A surface that mixes oily side chains with acidic and basic ones poses a double problem: a binder must cover the oily parts without leaving a buried charge unpaired. Here that surface belongs to an HD domain-containing protein from Desulfovibrionales, and the binder is a helical minibinder of 63 residues.

Target sequence: MKNETLLRIKQESAAVTPDALPSFYTAMSAELASARDTFFSHPMVLRCREDVLPFLNDEFGHGIDHSKKVAIECSALILGEADALGLEQARRLSLLAMLAGLLHDTCRLEGDHATRGADLALLILRDYPLTDEEKQMIADAVRCHEAFSAPAEFDHHGTQLLADALYDADKFRWGPDNFITTLWEICNYQEWTLQQILDKFPAGLEVVASIQNTFRTPAGKIYGPEFIELGLDMGKKIYQIIQAFCRKNDCSGHITA

Starting binder: MTEKEEQIERYRRLIRKTKKEMKSFRAAKPSASPRIQELIDIMLKWGQKYVDELKEKIEELEK

Computed backbone of the complex, before any changes:
Amino acid sequence: MKNETLLRIKQESAAVTPDALPSFYTAMSAELASARDTFFSHPMVLRCREDVLPFLNDEFGHGIDHSKKVAIECSALILGEADALGLEQARRLSLLAMLAGLLHDTCRLEGDHATRGADLALLILRDYPLTDEEKQMIADAVRCHEAFSAPAEFDHHGTQLLADALYDADKFRWGPDNFITTLWEICNYQEWTLQQILDKFPAGLEVVASIQNTFRTPAGKIYGPEFIELGLDMGKKIYQIIQAFCRKNDCSGHITA
Amino acid sequence: MTEKEEQIERYRRLIRKTKKEMKSFRAAKPSASPRIQELIDIMLKWGQKYVDELKEKIEELEK
Repeated sequence: MKNETLLRIKQESAAVTPDALPSFYTAMSAELASARDTFFSHPMVLRCREDVLPFLNDEFGHGIDHSKKVAIECSALILGEADALGLEQARRLSLLAMLAGLLHDTCRLEGDHATRGADLALLILRDYPLTDEEKQMIADAVRCHEAFSAPAEFDHHGTQLLADALYDADKFRWGPDNFITTLWEICNYQEWTLQQILDKFPAGLEVVASIQNTFRTPAGKIYGPEFIELGLDMGKKIYQIIQAFCRKNDCSGHITA
Repeated sequence: MTEKEEQIERYRRLIRKTKKEMKSFRAAKPSASPRIQELIDIMLKWGQKYVDELKEKIEELEK
């Protein structure tokens, strides 16, 4: 860890836990169980899991864990639409969703991450037993999953649902997960001082709050806001911890080890 | 810190971030399949080009 102060604040914040498990996990338990079975057994998914490992740079496994959660939950959101889609189409589209989730965060180079991620996804998928249309659907979903871009509109319903499901599953991570892991990884990656973290924290909470009413899939609209509410509750408590830490250390300059 | 010095530091930070990702790709390459190794090489080439461009921008500001 390059920042001993950041590690101390993270350790103090570890006592902050979510008040409840997001109800998504109980309400969608059957869909999630089916998605997990596919994640651990489907040959195409197993191949994709191996193929993406070099691009999921994470010495603590958090990038792998992030992609796993997004893949499984994205697939479950699609399976939640089985009555509307029909079972065969729901199974196929949920497989594409799982691949999209695995592929969505593979390009971590600076600059246009989503566009380059979509291009890398197509290169990885080149020899997969998918149609050209299916590969393009995955790439389009990866390209368009960013929270702060205008929502893309697709004429093809399957592509639209895939993109919406990927967006929602990715944005579930802005709930409790954000304040357990992602926040600290961002602070470390950006090399922010304690004062910069303090100054940026209120705006960061506003960014998280802005996600609450943006969910797109039927299940995402129902269950997504709770993820954000639980995360914001944690974030407010963590902010108070950081403020107290800063007062104790006078916050008169950059904090170093 | 001047506006020029701040911009140079932003470019230097981007270089560090890009090099960190490239180091990770290099470490992962030997265990990847030959096809994925080719994709890693593409990503390394792109990353190096970006680093070189940022260094040129820093040099222009330092003149």

Every structure and effect described here comes from computer prediction, and none is measured. Each round makes changes to the binder in the best design so far and is compared with that design.

Q: What do R16H in helix 1 and I36V in helix 2 do in round 1?

A: They give a poorer predicted binder and are dropped. H16 loses the salt bridge that R16 makes to target E191. The shorter V36 trades target D51 for P54 while keeping F55, and binder I40 loses touch with P54. Either change could be responsible.

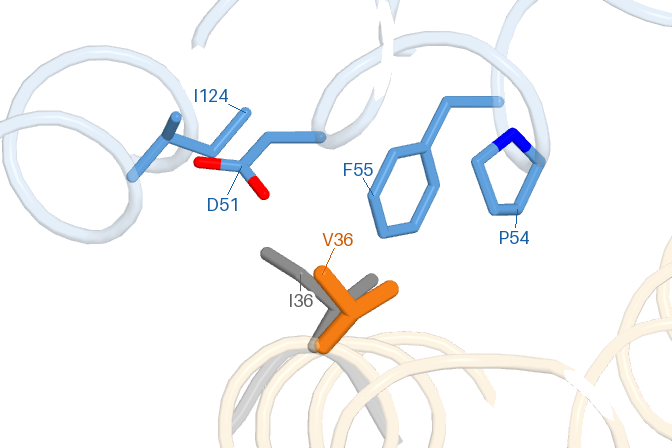
I36V near target D51, P54 and F55, with the old side chain gray, the new one orange and target residues blue. Here and below, any dashes link polar atoms that lie close in one sampled model; a bond that most other predictions lack is treated as absent in the text.

Q: How does F25Y, in helix 1, fare in round 2?

A: It is predicted to boost binding and is kept. Tyrosine rests against target F55 and L109 just as phenylalanine does. Its hydroxyl shows no new hydrogen bond, so the contacts leave the gain unexplained.

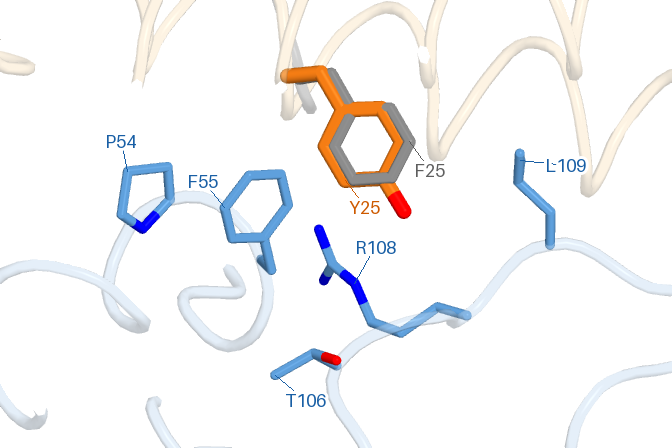
F25Y beside target F55 and L109.

Q: Round 3 pairs K17L with S24Y in helix 1. What follows?

A: The predicted effect is neutral, and neither is kept. L17 stays against target Y189 and adds a backbone hydrogen bond to it. Where S24 has no steady partner, Y24 lies against target P54, L56 and N57 and hydrogen-bonds to the backbone of L53 and L56. Losses elsewhere, including binder K20's salt bridge to target E59, may cancel these gains.

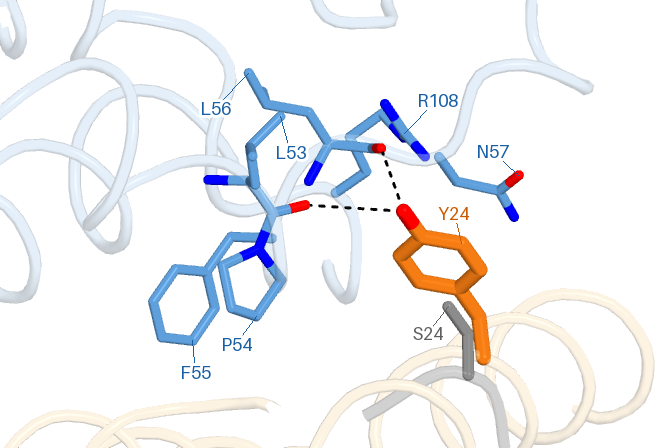
S24Y with target L53, P54, L56 and N57.

Q: What comes of R35N, in helix 2, in round 4?

A: It is expected to hurt and is discarded. Although R35 sits near the positive target residues R47 and R126, it forms a salt bridge with D51 and hydrogen-bonds to the backbone of L123 and I124. N35 makes only a hydrogen bond to R126, probably being too short for the rest. A new salt bridge from binder E38 to target R126 does not make up the difference.

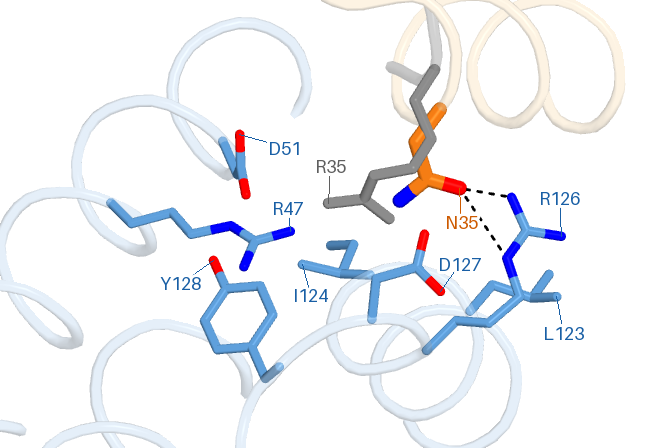
R35N among target D51, L123, I124 and R126.

Q: How do L14D and E21I, both in helix 1, compare in round 5?

A: The variant scores level with the best design so far, which stands. D14 replaces leucine's packing against target E110 with a like charge. I21 gives up a salt bridge to target R108 but packs against R108 and L109, which may compensate.

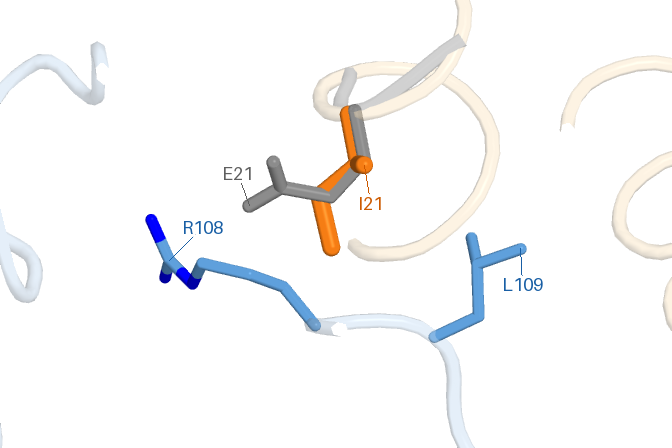
E21I next to target R108 and L109.

Q: And R35L with V51I, in helix 2, in round 6?

A: The pair is predicted to diminish binding and is set aside. Binder position 51 has no steady contact in either form. L35 only grazes target I124, R126 and D127, with none of arginine's salt bridging or hydrogen bonding. As with asparagine, losing those links is the likely cost.

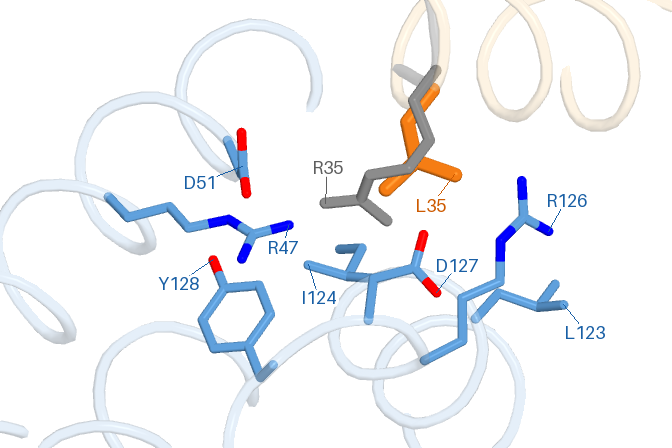
R35L near target I124, R126 and D127.

Q: Round 7 combines K17F in helix 1 with I40E in helix 2. What is the result?

A: This is a far poorer predicted binder, and it is dropped. Beforehand, K17 lies against target Y189 and I40 against P54 and F55. The variant cannot be placed with confidence, so its contacts are unknown. A charge pressed onto that oily pair is a plausible cause, though K17F may contribute.

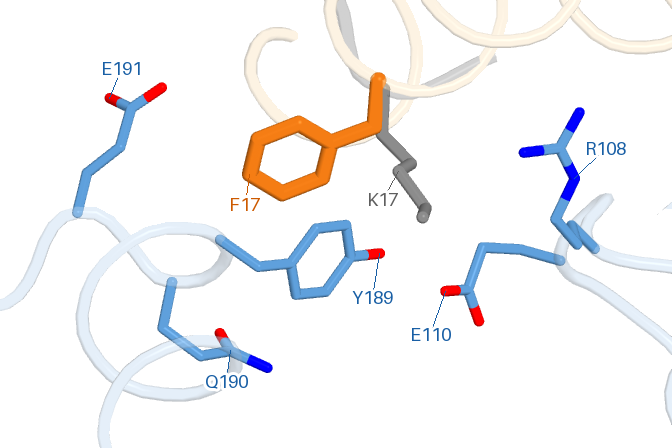
K17F, laid onto the earlier design's pose, near target E110, Y189 and Q190.

Q: What happens in round 8, with R10E in helix 1 and M43S in helix 2?

A: The predicted effect is positive, and both are carried forward. Position 10 has no steady contact before or after. M43 packs against target F55, C107, L109 and L120, whereas S43 only brushes F55, L109 and L120. Meanwhile binder W46 gains target L120, and binder R13 hydrogen-bonds to the backbone of target Y189. The smaller side chain may let its neighbours settle, but neither change is tested alone.

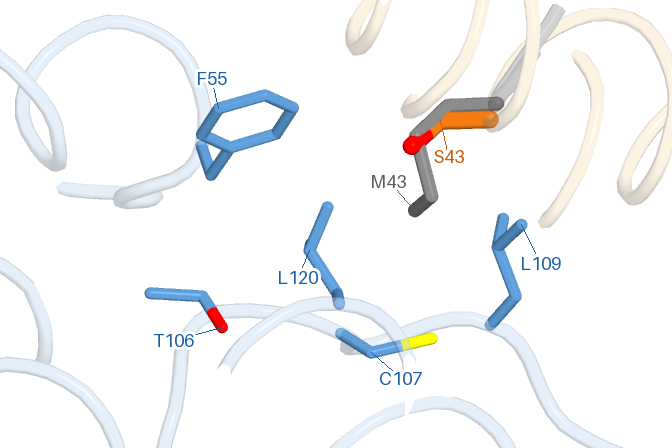
M43S facing target F55, C107, L109 and L120.

Q: What does R35N do on this background, in round 9?

A: It scores below the best design so far and is not kept. R35 now forms salt bridges with both target D51 and D127, besides its hydrogen bonds to the backbone. N35 again exchanges all this for a hydrogen bond to target R126.

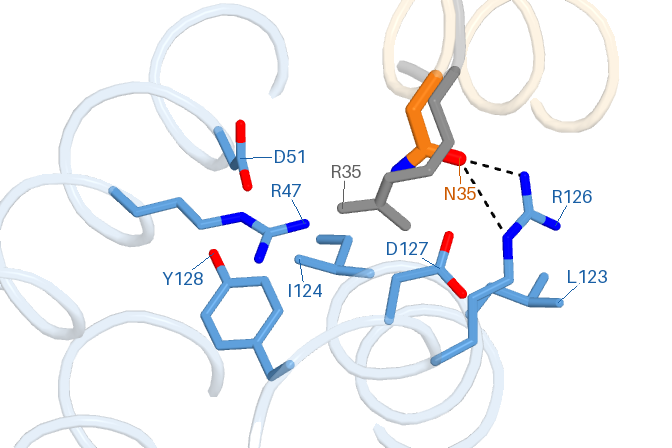
R35N with target D51, R126 and D127.

Q: What if K49E, also in helix 2, joins R35N in round 10?

A: Predicted binding is about unchanged, so the design stays as it is. N35 behaves as before. K49 sits near the like charge of target R116, and E49 turns that into a salt bridge. Comparison with round 9 suggests that this charge reversal offsets the loss of arginine.

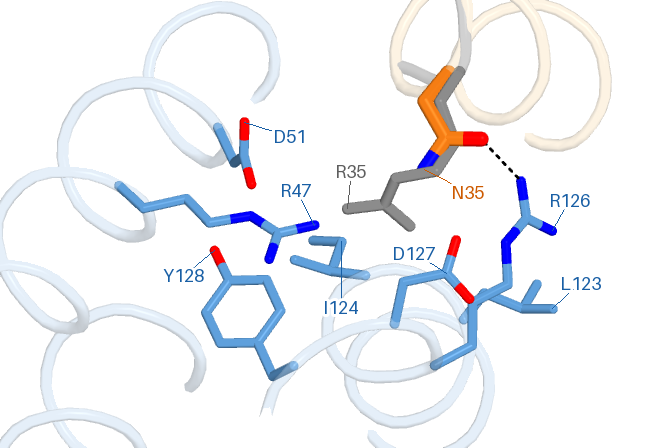
R35N amid target D51, L123, I124, R126 and D127.

Q: Where do K17A in helix 1 and S43K in helix 2 lead in round 11?

A: They are expected to make little difference and are left behind. A17 keeps target Y189 but loses lysine's salt bridge to E110. K43 makes its own bridge to E110, lays its long chain against target F55, C107 and L120, and hydrogen-bonds to the backbone of T106. One lysine may simply stand in for the other.

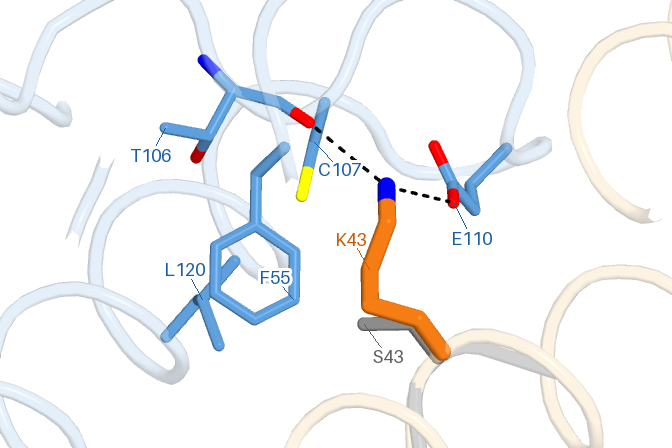
S43K with target F55, T106, C107, E110 and L120.

Q: Round 12 brings K17D and A28K to helix 1. With what effect?

A: The predicted effect is negative, and both are dropped. D17 keeps target Y189 and hydrogen-bonds to Q190, but the salt bridge to E110 becomes a meeting of like charges. K28 retains alanine's contact with target P54 and adds a hydrogen bond to the backbone of L56. Repulsion at position 17 may outweigh these additions.

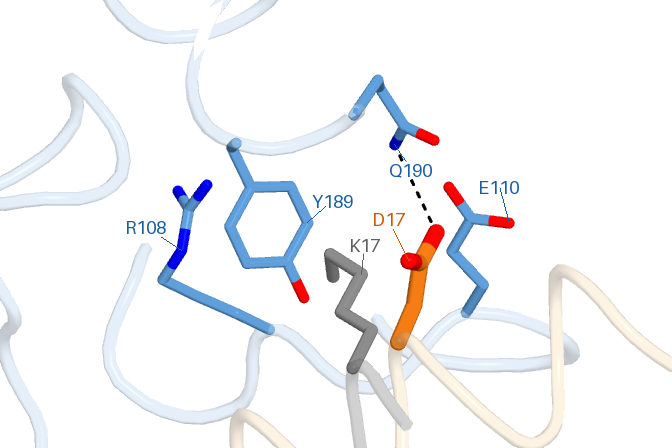
K17D near target E110, Y189 and Q190.

Q: How does K17L in helix 1 fare with I40S in helix 2 in round 13?

A: The variant scores far below the best design so far and is discarded. L17 packs against target Y189 and Q190 but has no bridge to E110. S40 keeps target F55 and loses P54. K17L is tolerated alongside S24Y in round 3, while both variants that make position 40 polar fall steeply, so suspicion rests mainly on losing the isoleucine.

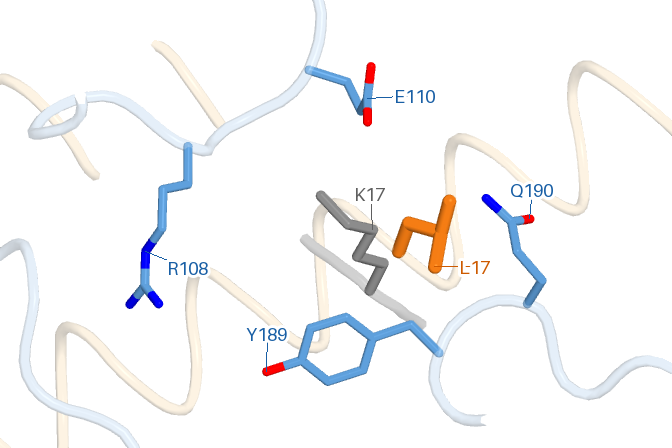
K17L beside target E110, Y189 and Q190.

Q: What do E21F and Y25L, in helix 1, do in round 14?

A: They give a better predicted binder and are both kept. The binder shifts on the target. E21 hydrogen-bonds to target N57 and touches L109, whereas F21 packs against F55, L123 and I124. Position 25 moves from target F55 and L109, as tyrosine, to L123, as leucine. Covering this oily patch with a ring may favor the new pose, though the two changes cannot be separated.

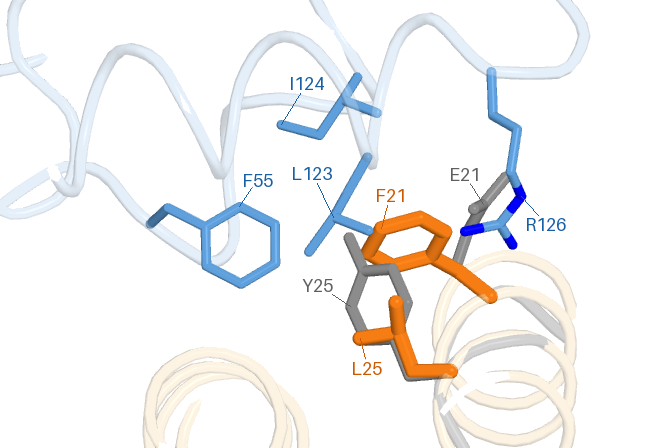
E21F and Y25L with target F55, L123 and I124, the old binder laid onto the new pose.

Q: What about K17A in helix 1 with G47L in helix 2, in round 15?

A: They are expected to hurt and are not kept. The pose moves again. K17, which now forms salt bridges with target E50 and D51, gives way to an alanine against Y189. Binder G47 grazes target P54, while L47 grazes L109. Lost charge pairing or added bulk could each unsettle the arrangement.

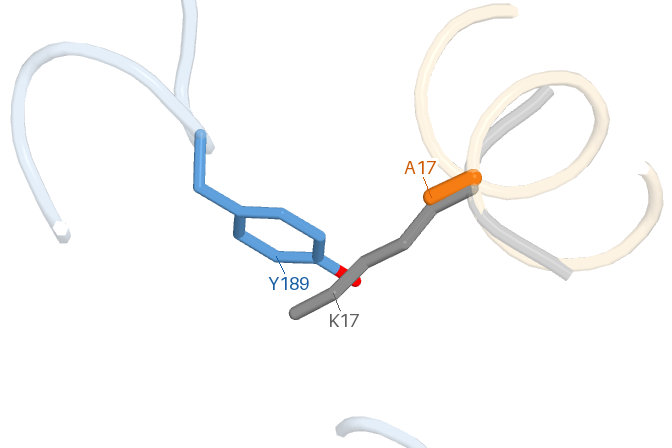
K17A and target Y189, the old binder laid onto the new pose.

Q: Round 16 pairs R35N with Y50E in helix 2. What happens?

A: They are predicted to diminish binding and are dropped. Here too the pose shifts. R35's salt bridge to target D119 gives way to a hydrogen bond from N35 to R126. Binder Y50 lies on target L53 and P54, while the glutamate sits by L109, E110 and G111 and pairs with R116. These new polar contacts apparently cannot replace the ring's packing and the arginine's bridge.

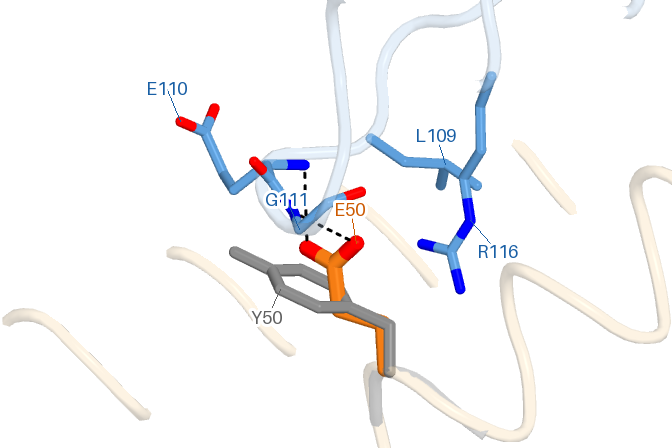
Y50E with target L109, E110, G111 and R116, the old binder laid onto the new pose.

The overall best is the round 14 design, which carries R10E, E21F, F25L (by way of tyrosine) and M43S. It is a far better predicted binder than the start, and its interface is modelled with confidence.

Final binder: MTEKEEQIEEYRRLIRKTKKFMKSLRAAKPSASPRIQELIDISLKWGQKYVDELKEKIEELEK

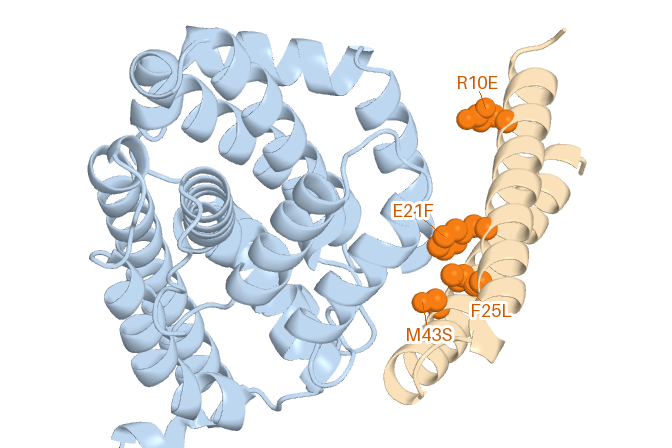
The whole final complex, with the target pale blue, the binder pale orange and side chains that differ from the start as orange spheres.

The predictions favor oily side chains over the target's hydrophobic patch: binder F21 on F55, L123 and I124, L25 on L123, L39 on L120 and L123, W46 on F55, and Y50 on L53 and P54. Around this patch they favor long side chains of complementary charge: binder R13 for target E50, K17 for E50 and D51, R35 for D119, and E38 for R116. Several of these positions are never varied, so only their modelled contacts support them.

Binder position 43 accepts a small serine. The predictions argue against shortening R35 and, less directly, against an acid at 17 or, in the earlier pose, a polar residue at 40. Extra contacts alone do not reliably improve predicted binding, and each change needs judging afresh when the pose moves.